Researcher: How does an antibody grip exposed hydrophobic strands while accommodating the acidic and basic side chains among and beside them? That is the problem at this site on a reductase C-terminal domain-containing protein from a Gammaproteobacteria bacterium.

The target is: MPWFWSDQFDLKLVIVGVSHGYDTVILRGAPASRSFSACYLRGGELIAIDTVNAPKDQMAARKLIAAHVRPSPDKLADPAIPLKDTF

The starting antibody Fv is: VH: EVQLVESGGGLIQPGGSLRLSCSASEFPISRYFMTWVRQAPGKGLEWVSIIFVYLFTLYADSVKGRFSISRDDSRNTLYLQMNSLRAEDTAVYYCARALETVYGDGYLYDVVIWGQGTMVTVSS VL: QSALTQPPSASGSPGQSVTISCTGTRSDIGGFDLVSWYQQHPGKAPKLIISEVSKRPSGVPARFSGSKSGNRASLTVSGLQTEDEADYYCSSPNVDSYLGVFGTGTKVTVL

Structure prediction before any mutation:
């Protein structure tokens, strides 16, 4: 019997911070690739990140949110740039 | 006032399809996590599906591959397409606006605004 | 997927207190401080009354309180009133389900 993976079987979804009150969402990667992050900004401050199969972003997220960083949107949108290098 | 109104429920035979609609008033659904929760008659609550603001979707195991959540931002309307319906899908279906709750690992989606529900009955 | 365990019913007289338990495992209640409680009157949609174990959303009376210890969360309704007669559901994140899990429900009767 062939076995077929679905998108939800391989997901590692980690949500860091509280997105409530955001004004902008910036994607790092595309959701269709099933490896991406969604960065929530409020007044230029990074307040939350949803990470899906994105271990580097996941590991960085808590510290950056706690530090109230203000990343460049253009750098943030480029998944080749590590999160720590976006502000 | 902020309001959600579901429609599209009804009686359908097993194997059939039905599309539920949920019209939102006084807030843009594109800015919030939106969800469907169901409740079989005389039973408890069950999460069905959620759609993220950037259109990423999650489904309960019981409905994966059969149900599809979507939204139309120009009409401010959330949808649930239900295919291959089974008797165990019989329930009141609630449209709801979820609130992502802190902290850290952020798994919980509190539901702060509910619609009135629409009844789906799957019976021979 | 397992539901969180609640007693099927609880009752009290007006003015008394009723406490409802919600029992899970380390995979849900024991692993998170994110228990929510919903109140549902007959024929109505549920209403969120407790978030994050013990926080009351705006408009929820102070007589509703929540707590947690280990794998068990509790909702207490003090100063019980006739309008508190309803079904109550807890919910929690679960490490195996990103949508979370609901409790089995408790029907509270005001005597």

Modeller: Every structure and binding outcome here is computed, not measured. H: and L: mark heavy- and light-chain residues, and target residues have no prefix. Numbering runs sequentially along each chain.

Researcher: Take H:Y54H+H:Y107I. H:Y54, in CDR-H2, lies against L27, F36, A38 and D50 and hydrogen-bonds to D50; H:Y107, in CDR-H3, grazes L13. Is this candidate predicted to bind worse than the start?

Modeller: Yes, far worse. No reliable pose emerges, so neither replacement can be singled out.

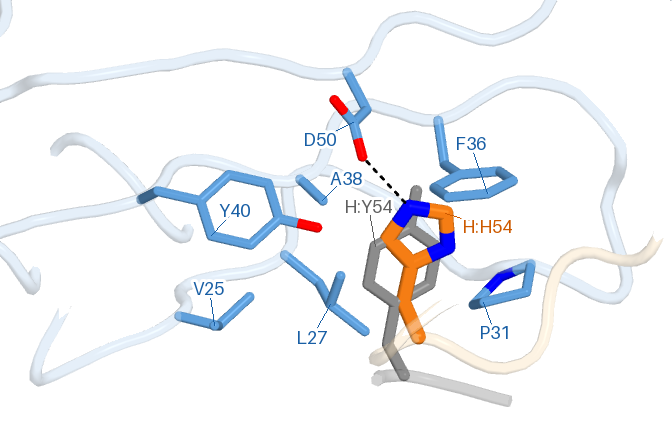
H:Y54H, with the old side chain gray, the new one orange and target residues, including L27, F36 and D50, blue. Each close-up shows one of several predicted models, with close polar atoms joined by dashes; only those that persist from model to model count as bonds in the text.

Researcher: In H:L58Y+H:E100M, the CDR-H2 leucine touches Q8, while the CDR-H3 glutamate touches I15, hydrogen-bonds to S19 and sits near D50. Does predicted affinity rise?

Modeller: No, it falls sharply, and the pose is uncertain. Removing a negative charge near D50 is not enough in this pairing.

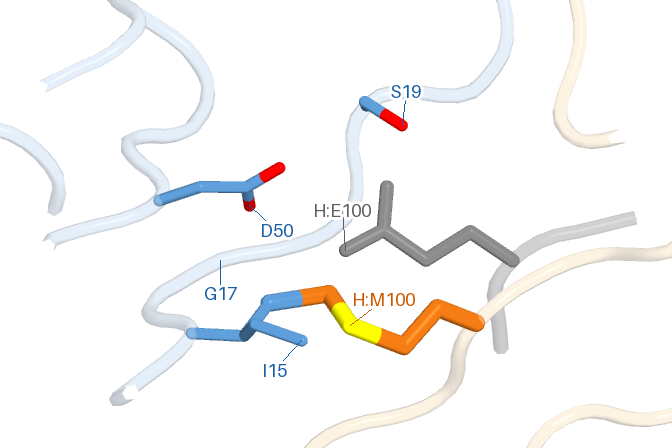
H:E100M with target I15, S19 and D50.

Researcher: H:Y54R+L:Y98H changes the tyrosine bonded to D50 and a CDR-L3 tyrosine resting on L11 and L13. Is it a predicted upgrade?

Modeller: No, a large downgrade, without a dependable pose. Arginine could complement D50, but both replacements probably suit the hydrophobic surface poorly.

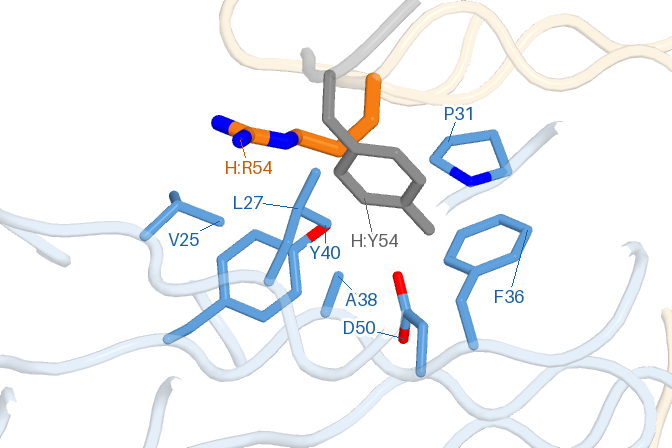
H:Y54R with target L27, F36 and D50.

Researcher: L:P93A changes a CDR-L3 proline with no lasting target contact. Is modelled binding worse?

Modeller: No, it is far better, and this becomes the best design so far. Alanine makes no lasting contact either, so contacts do not explain it. Removing proline's backbone constraint may let the loop settle more favorably.

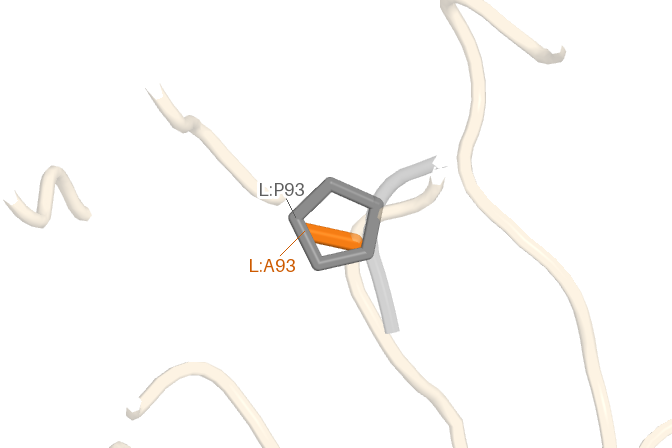
L:P93A, with no target residue near enough to draw.

Researcher: On that background, H:D105L replaces a CDR-H3 aspartate salt-bridged to R62. Is an affinity gain expected?

Modeller: No, a large loss. Leucine only brushes V14 and R62, and H:V102 loses contact with V18. The missing charge pair may contribute, but so may a bulky, greasy group beside arginine.

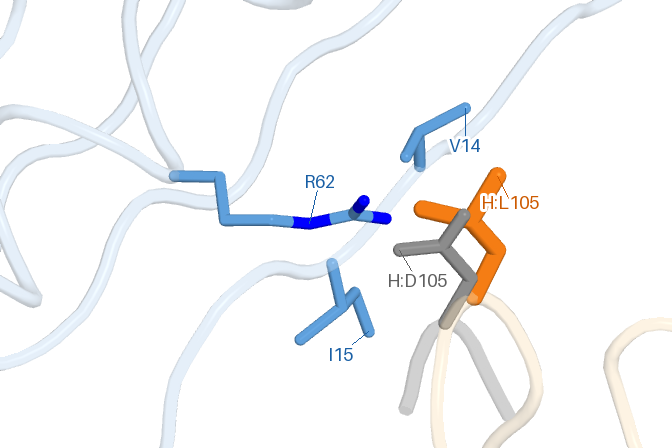
H:D105L with target V14, I15 and R62.

Researcher: H:D105T+H:Y107V changes that aspartate and the tyrosine now resting on I15. Is it a predicted upgrade?

Modeller: No, a sideways move, and it is not kept. Threonine makes no persistent contact, valine keeps I15, and L:Y98 gains a hydrogen bond to the L13 backbone. H:V102 leaves V18, and H:R31 loses a bond to the Y22 backbone. The salt bridge seems dispensable here, though gains may be offsetting losses.

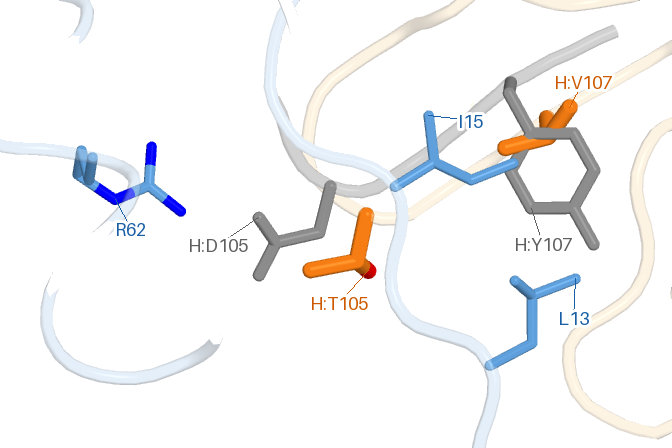
H:D105T+H:Y107V with target L13, I15 and R62.

Researcher: H:V102Y enlarges the CDR-H3 valine that touches V18. Is predicted binding worse than for the best design so far?

Modeller: Yes, far worse. Tyrosine lies on I15 instead, and H:V53 loses Y22, although H:Y107 and L:Y98 gain contacts with L13. The ring probably cannot fit where valine sits.

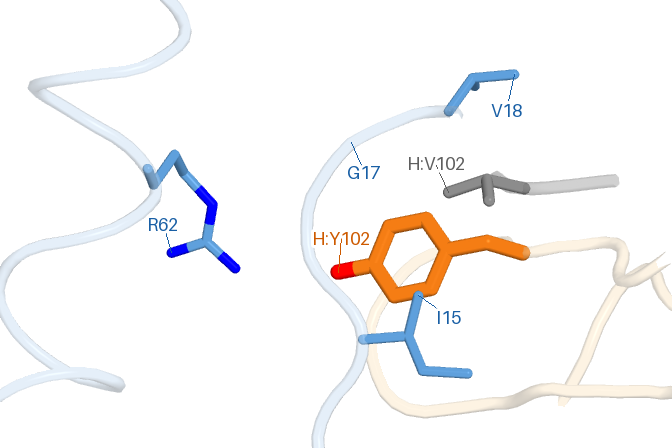
H:V102Y with target I15, V18 and R62.

Researcher: In H:F56L+L:Y98V, the CDR-H2 phenylalanine covers L11, F36 and V52; the tyrosine covers L11 and L13 and bonds to the L11 backbone. Does computed affinity improve?

Modeller: No, it drops steeply. Leucine only skims S6, L11 and V52, and valine skims L13. H:F52 picks up L13, while H:V53 loses Y22. The smaller side chains probably leave this hydrophobic patch poorly covered.

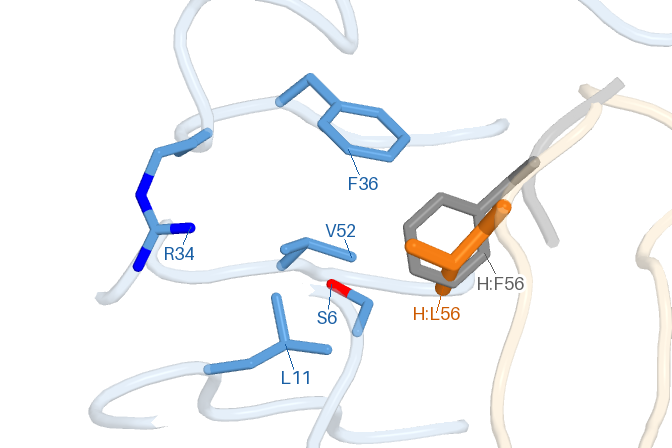
H:F56L with target L11, F36 and V52.

Researcher: H:F33P+H:E100R changes a CDR-H1 phenylalanine grazing S19 and Y40, and the glutamate on I15 near D50. Is it an upgrade in the predictions?

Modeller: Yes, and both replacements carry forward. Arginine keeps I15, hydrogen-bonds to S19 and forms a salt bridge with D50; proline has no stable contact. H:F52 also gains L13, and H:Y54 gains Y40. Turning repulsion into attraction is a plausible reason, though this pair does not isolate it.

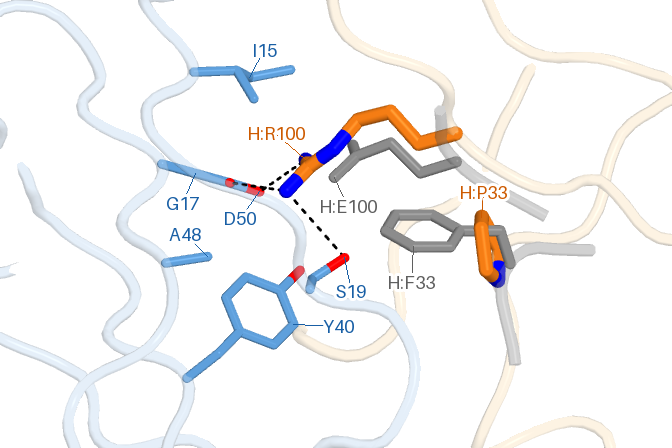
H:F33P+H:E100R with target I15, S19, Y40 and D50.

Researcher: Consider H:R31F+H:Y54H. The CDR-H1 arginine leans on Y22, bonds to it through its own backbone, and bonds to the D23 backbone. The tyrosine spans L27, F36, A38, Y40 and D50. Is binding predicted to worsen?

Modeller: Yes, greatly. Phenylalanine retains only the backbone bond to Y22. Histidine still bonds to D50 but loses L27 and Y40, and H:V53 also loses Y40. Keeping those hydrogen bonds apparently cannot make up for the lost contacts.

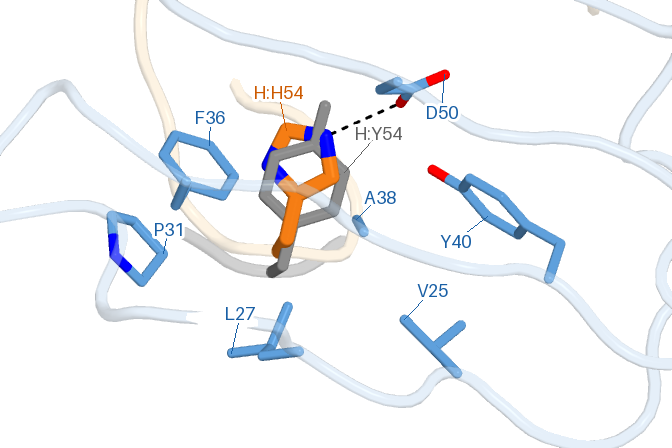
H:Y54H with target L27, F36, Y40 and D50.

Researcher: H:F56Y+H:R100H alters the ring on L11, F36 and V52, and the arginine engaging I15, S19 and D50. Does it gain predicted affinity?

Modeller: No, it loses a great deal. The binder shifts, tyrosine loses L11, and histidine touches V18 in place of arginine's partners. Being shorter and mostly neutral, histidine is probably a poor partner for D50, though either replacement could be responsible.

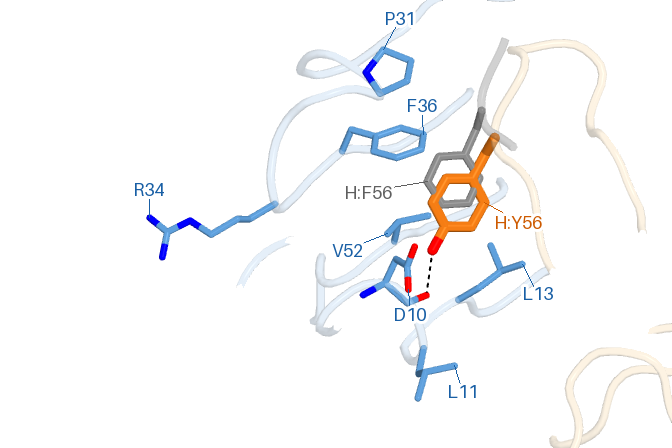
H:F56Y with target L11, L13, F36 and V52.

Researcher: H:F56Y+H:Y107Q pairs the same ring change with replacing the tyrosine on I15. Is that a modelled upgrade?

Modeller: No, a large downgrade. Again the pose moves and H:Y56 misses L11. Glutamine hardly reaches I15, and L:Y98 loses its bond to the L11 backbone. The added hydroxyl may be unwelcome on this patch, but neither candidate tests it alone.

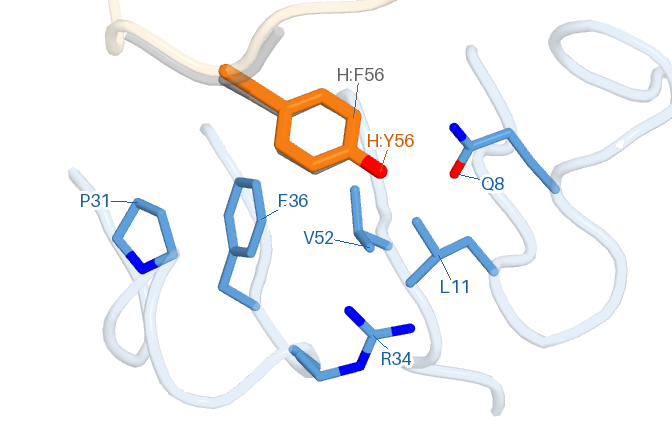
H:F56Y with target Q8, L11, F36 and V52.

Researcher: H:F52I+H:Y107F changes the CDR-H2 ring on L13 and the tyrosine on I15. Is expected binding worse?

Modeller: Yes, it is worse. Isoleucine leaves L13 and only grazes Y40 and D50. H:F107 covers both L13 and I15, and L:Y98 gains a bond to the L13 backbone. Losing the H:F52 ring may outweigh those additions.

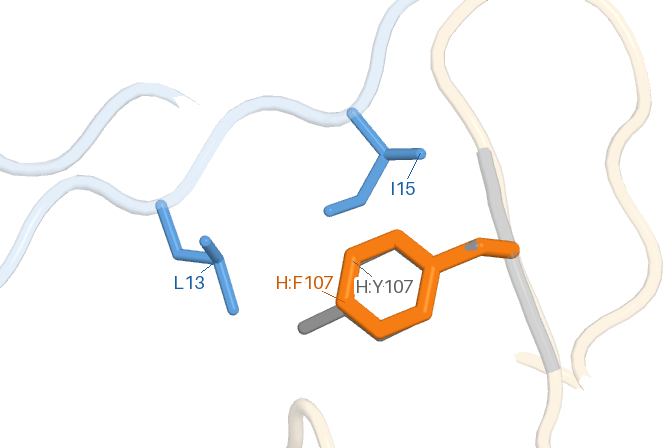
H:Y107F with target L13 and I15.

Researcher: H:R31Q+H:F56P replaces the arginine at Y22 and D23 and the ring over L11, F36 and V52. Does modelled affinity increase?

Modeller: No, it decreases sharply, with no trustworthy pose to inspect. Proline removes the aromatic surface and might distort CDR-H2, but its share is unknown.

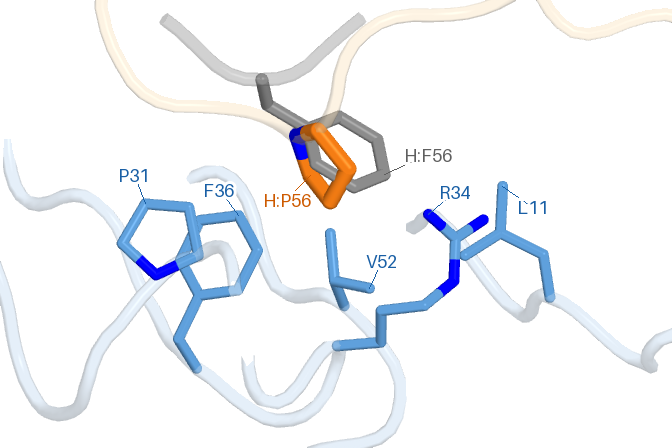
H:F56P laid onto the earlier design's pose, with target L11, F36 and V52.

Researcher: H:Y54F+L:Y98H changes the tyrosines bonded to D50 and the L11 backbone, respectively. Is an upgrade predicted?

Modeller: No, a large downgrade, and the pose is unresolved. Phenylalanine lacks the hydroxyl for D50, and histidine offers less hydrophobic surface; either could matter.

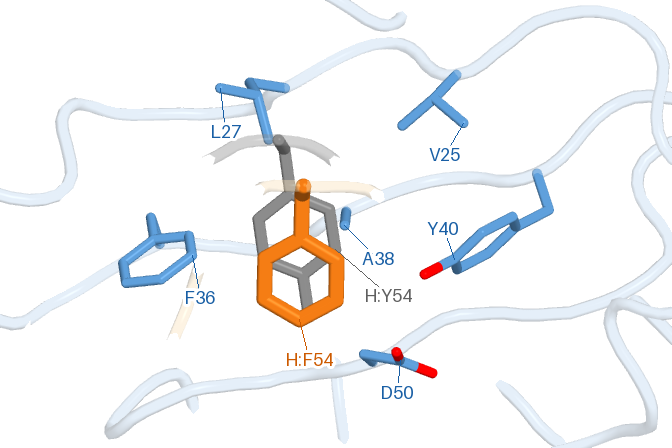
H:Y54F with target L27, F36 and D50.

Researcher: H:Y54S+H:Y107P removes the ring beside F36 and D50 and the one on I15. Is computed binding worse?

Modeller: Yes, far worse, and the binder cannot be placed reliably. Serine is probably too short to fill tyrosine's place, and proline may strain CDR-H3.

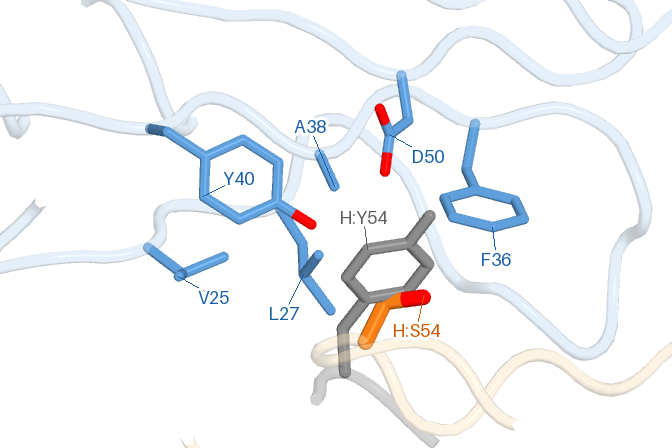
H:Y54S with target F36, A38 and D50.

Researcher: H:P33F+L:N94T restores the CDR-H1 phenylalanine and changes a CDR-L3 asparagine. Neither outgoing residue holds a target contact. Is there a predicted affinity gain?

Modeller: Yes, predicted affinity improves, and both are kept. Phenylalanine brushes S19 and Y40, while threonine makes no lasting contact. H:V53 moves from Y40 to Y22, H:Y54 loses Y40, and L:Y98 bonds to the L13 backbone. The benefit may be indirect, through loop positioning, and cannot be assigned to either replacement.

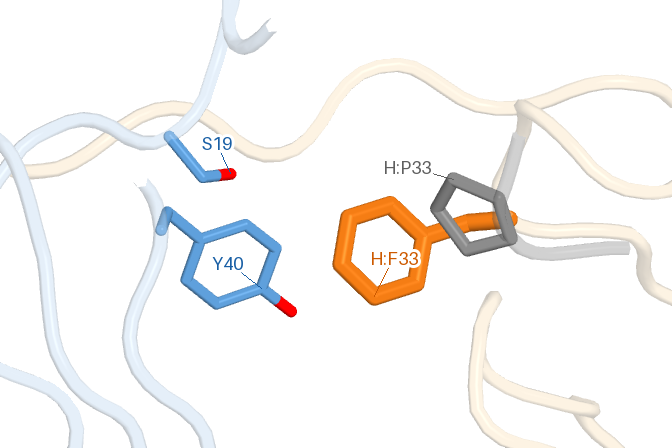
H:P33F with target S19 and Y40.

Researcher: H:L58F+H:G104I changes a leucine now grazing L13 and a CDR-H3 glycine grazing R62. Is it a predicted upgrade over the best design so far?

Modeller: No, a large downgrade. Phenylalanine settles against Q8 and L13, and isoleucine skims I15 and R62, but H:R31 and L:Y98 lose their bonds to the D23 and L13 backbones. Extra bulk or lost glycine flexibility may displace the loops.

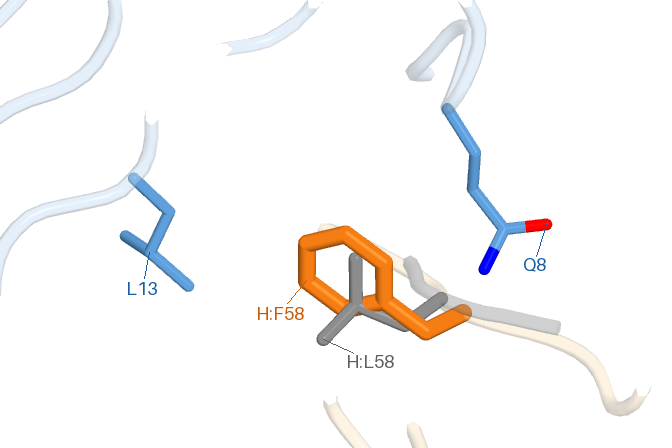
H:L58F with target Q8 and L13.

Researcher: Which design is best overall?

Modeller: The one carrying H:E100R+L:P93A+L:N94T. It is predicted to bind far better than the start, with a confidently modelled interface.

Its sequence is: VH: EVQLVESGGGLIQPGGSLRLSCSASEFPISRYFMTWVRQAPGKGLEWVSIIFVYLFTLYADSVKGRFSISRDDSRNTLYLQMNSLRAEDTAVYYCARALRTVYGDGYLYDVVIWGQGTMVTVSS VL: QSALTQPPSASGSPGQSVTISCTGTRSDIGGFDLVSWYQQHPGKAPKLIISEVSKRPSGVPARFSGSKSGNRASLTVSGLQTEDEADYYCSSATVDSYLGVFGTGTKVTVL

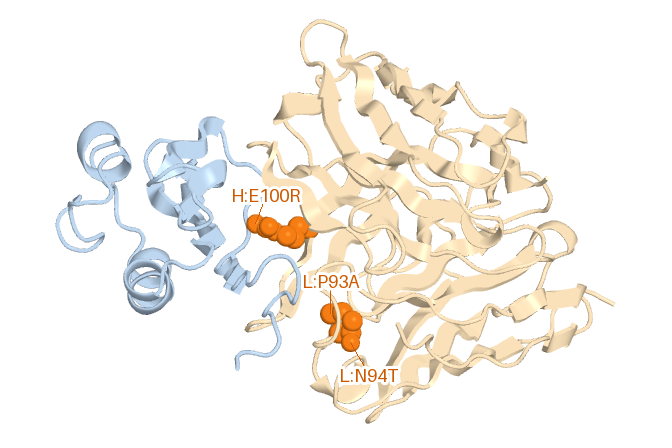
The final complex, with the target pale blue, the binder pale orange and side chains that differ from the start as orange spheres.

Researcher: What does this target want from a binder?

Modeller: The predictions favor aromatic cover for its hydrophobic surface: H:Y54 across L27, F36 and A38 with a hydrogen bond to D50, H:F56 on L11, F36 and V52, and L:Y98 on L13. They favor a long positive side chain, H:R100, near D50, and H:R31 at Y22 and D23, although the evidence for all these comes from paired replacements.

Around them, H:V53 meets Y22, H:L99 meets H20, compact H:V102 meets V18, and H:Y107 meets I15. H:D105 pairs with R62, though H:D105T+H:Y107V is tolerated. Away from direct contact, L:P93A is the one gain shown by a single replacement.

The predictions argue against leucine in place of H:D105 and tyrosine in place of H:V102. With less certainty, they argue against shrinking the central aromatics, changing their hydroxyls, or adding bulk at H:L58 and H:G104 together.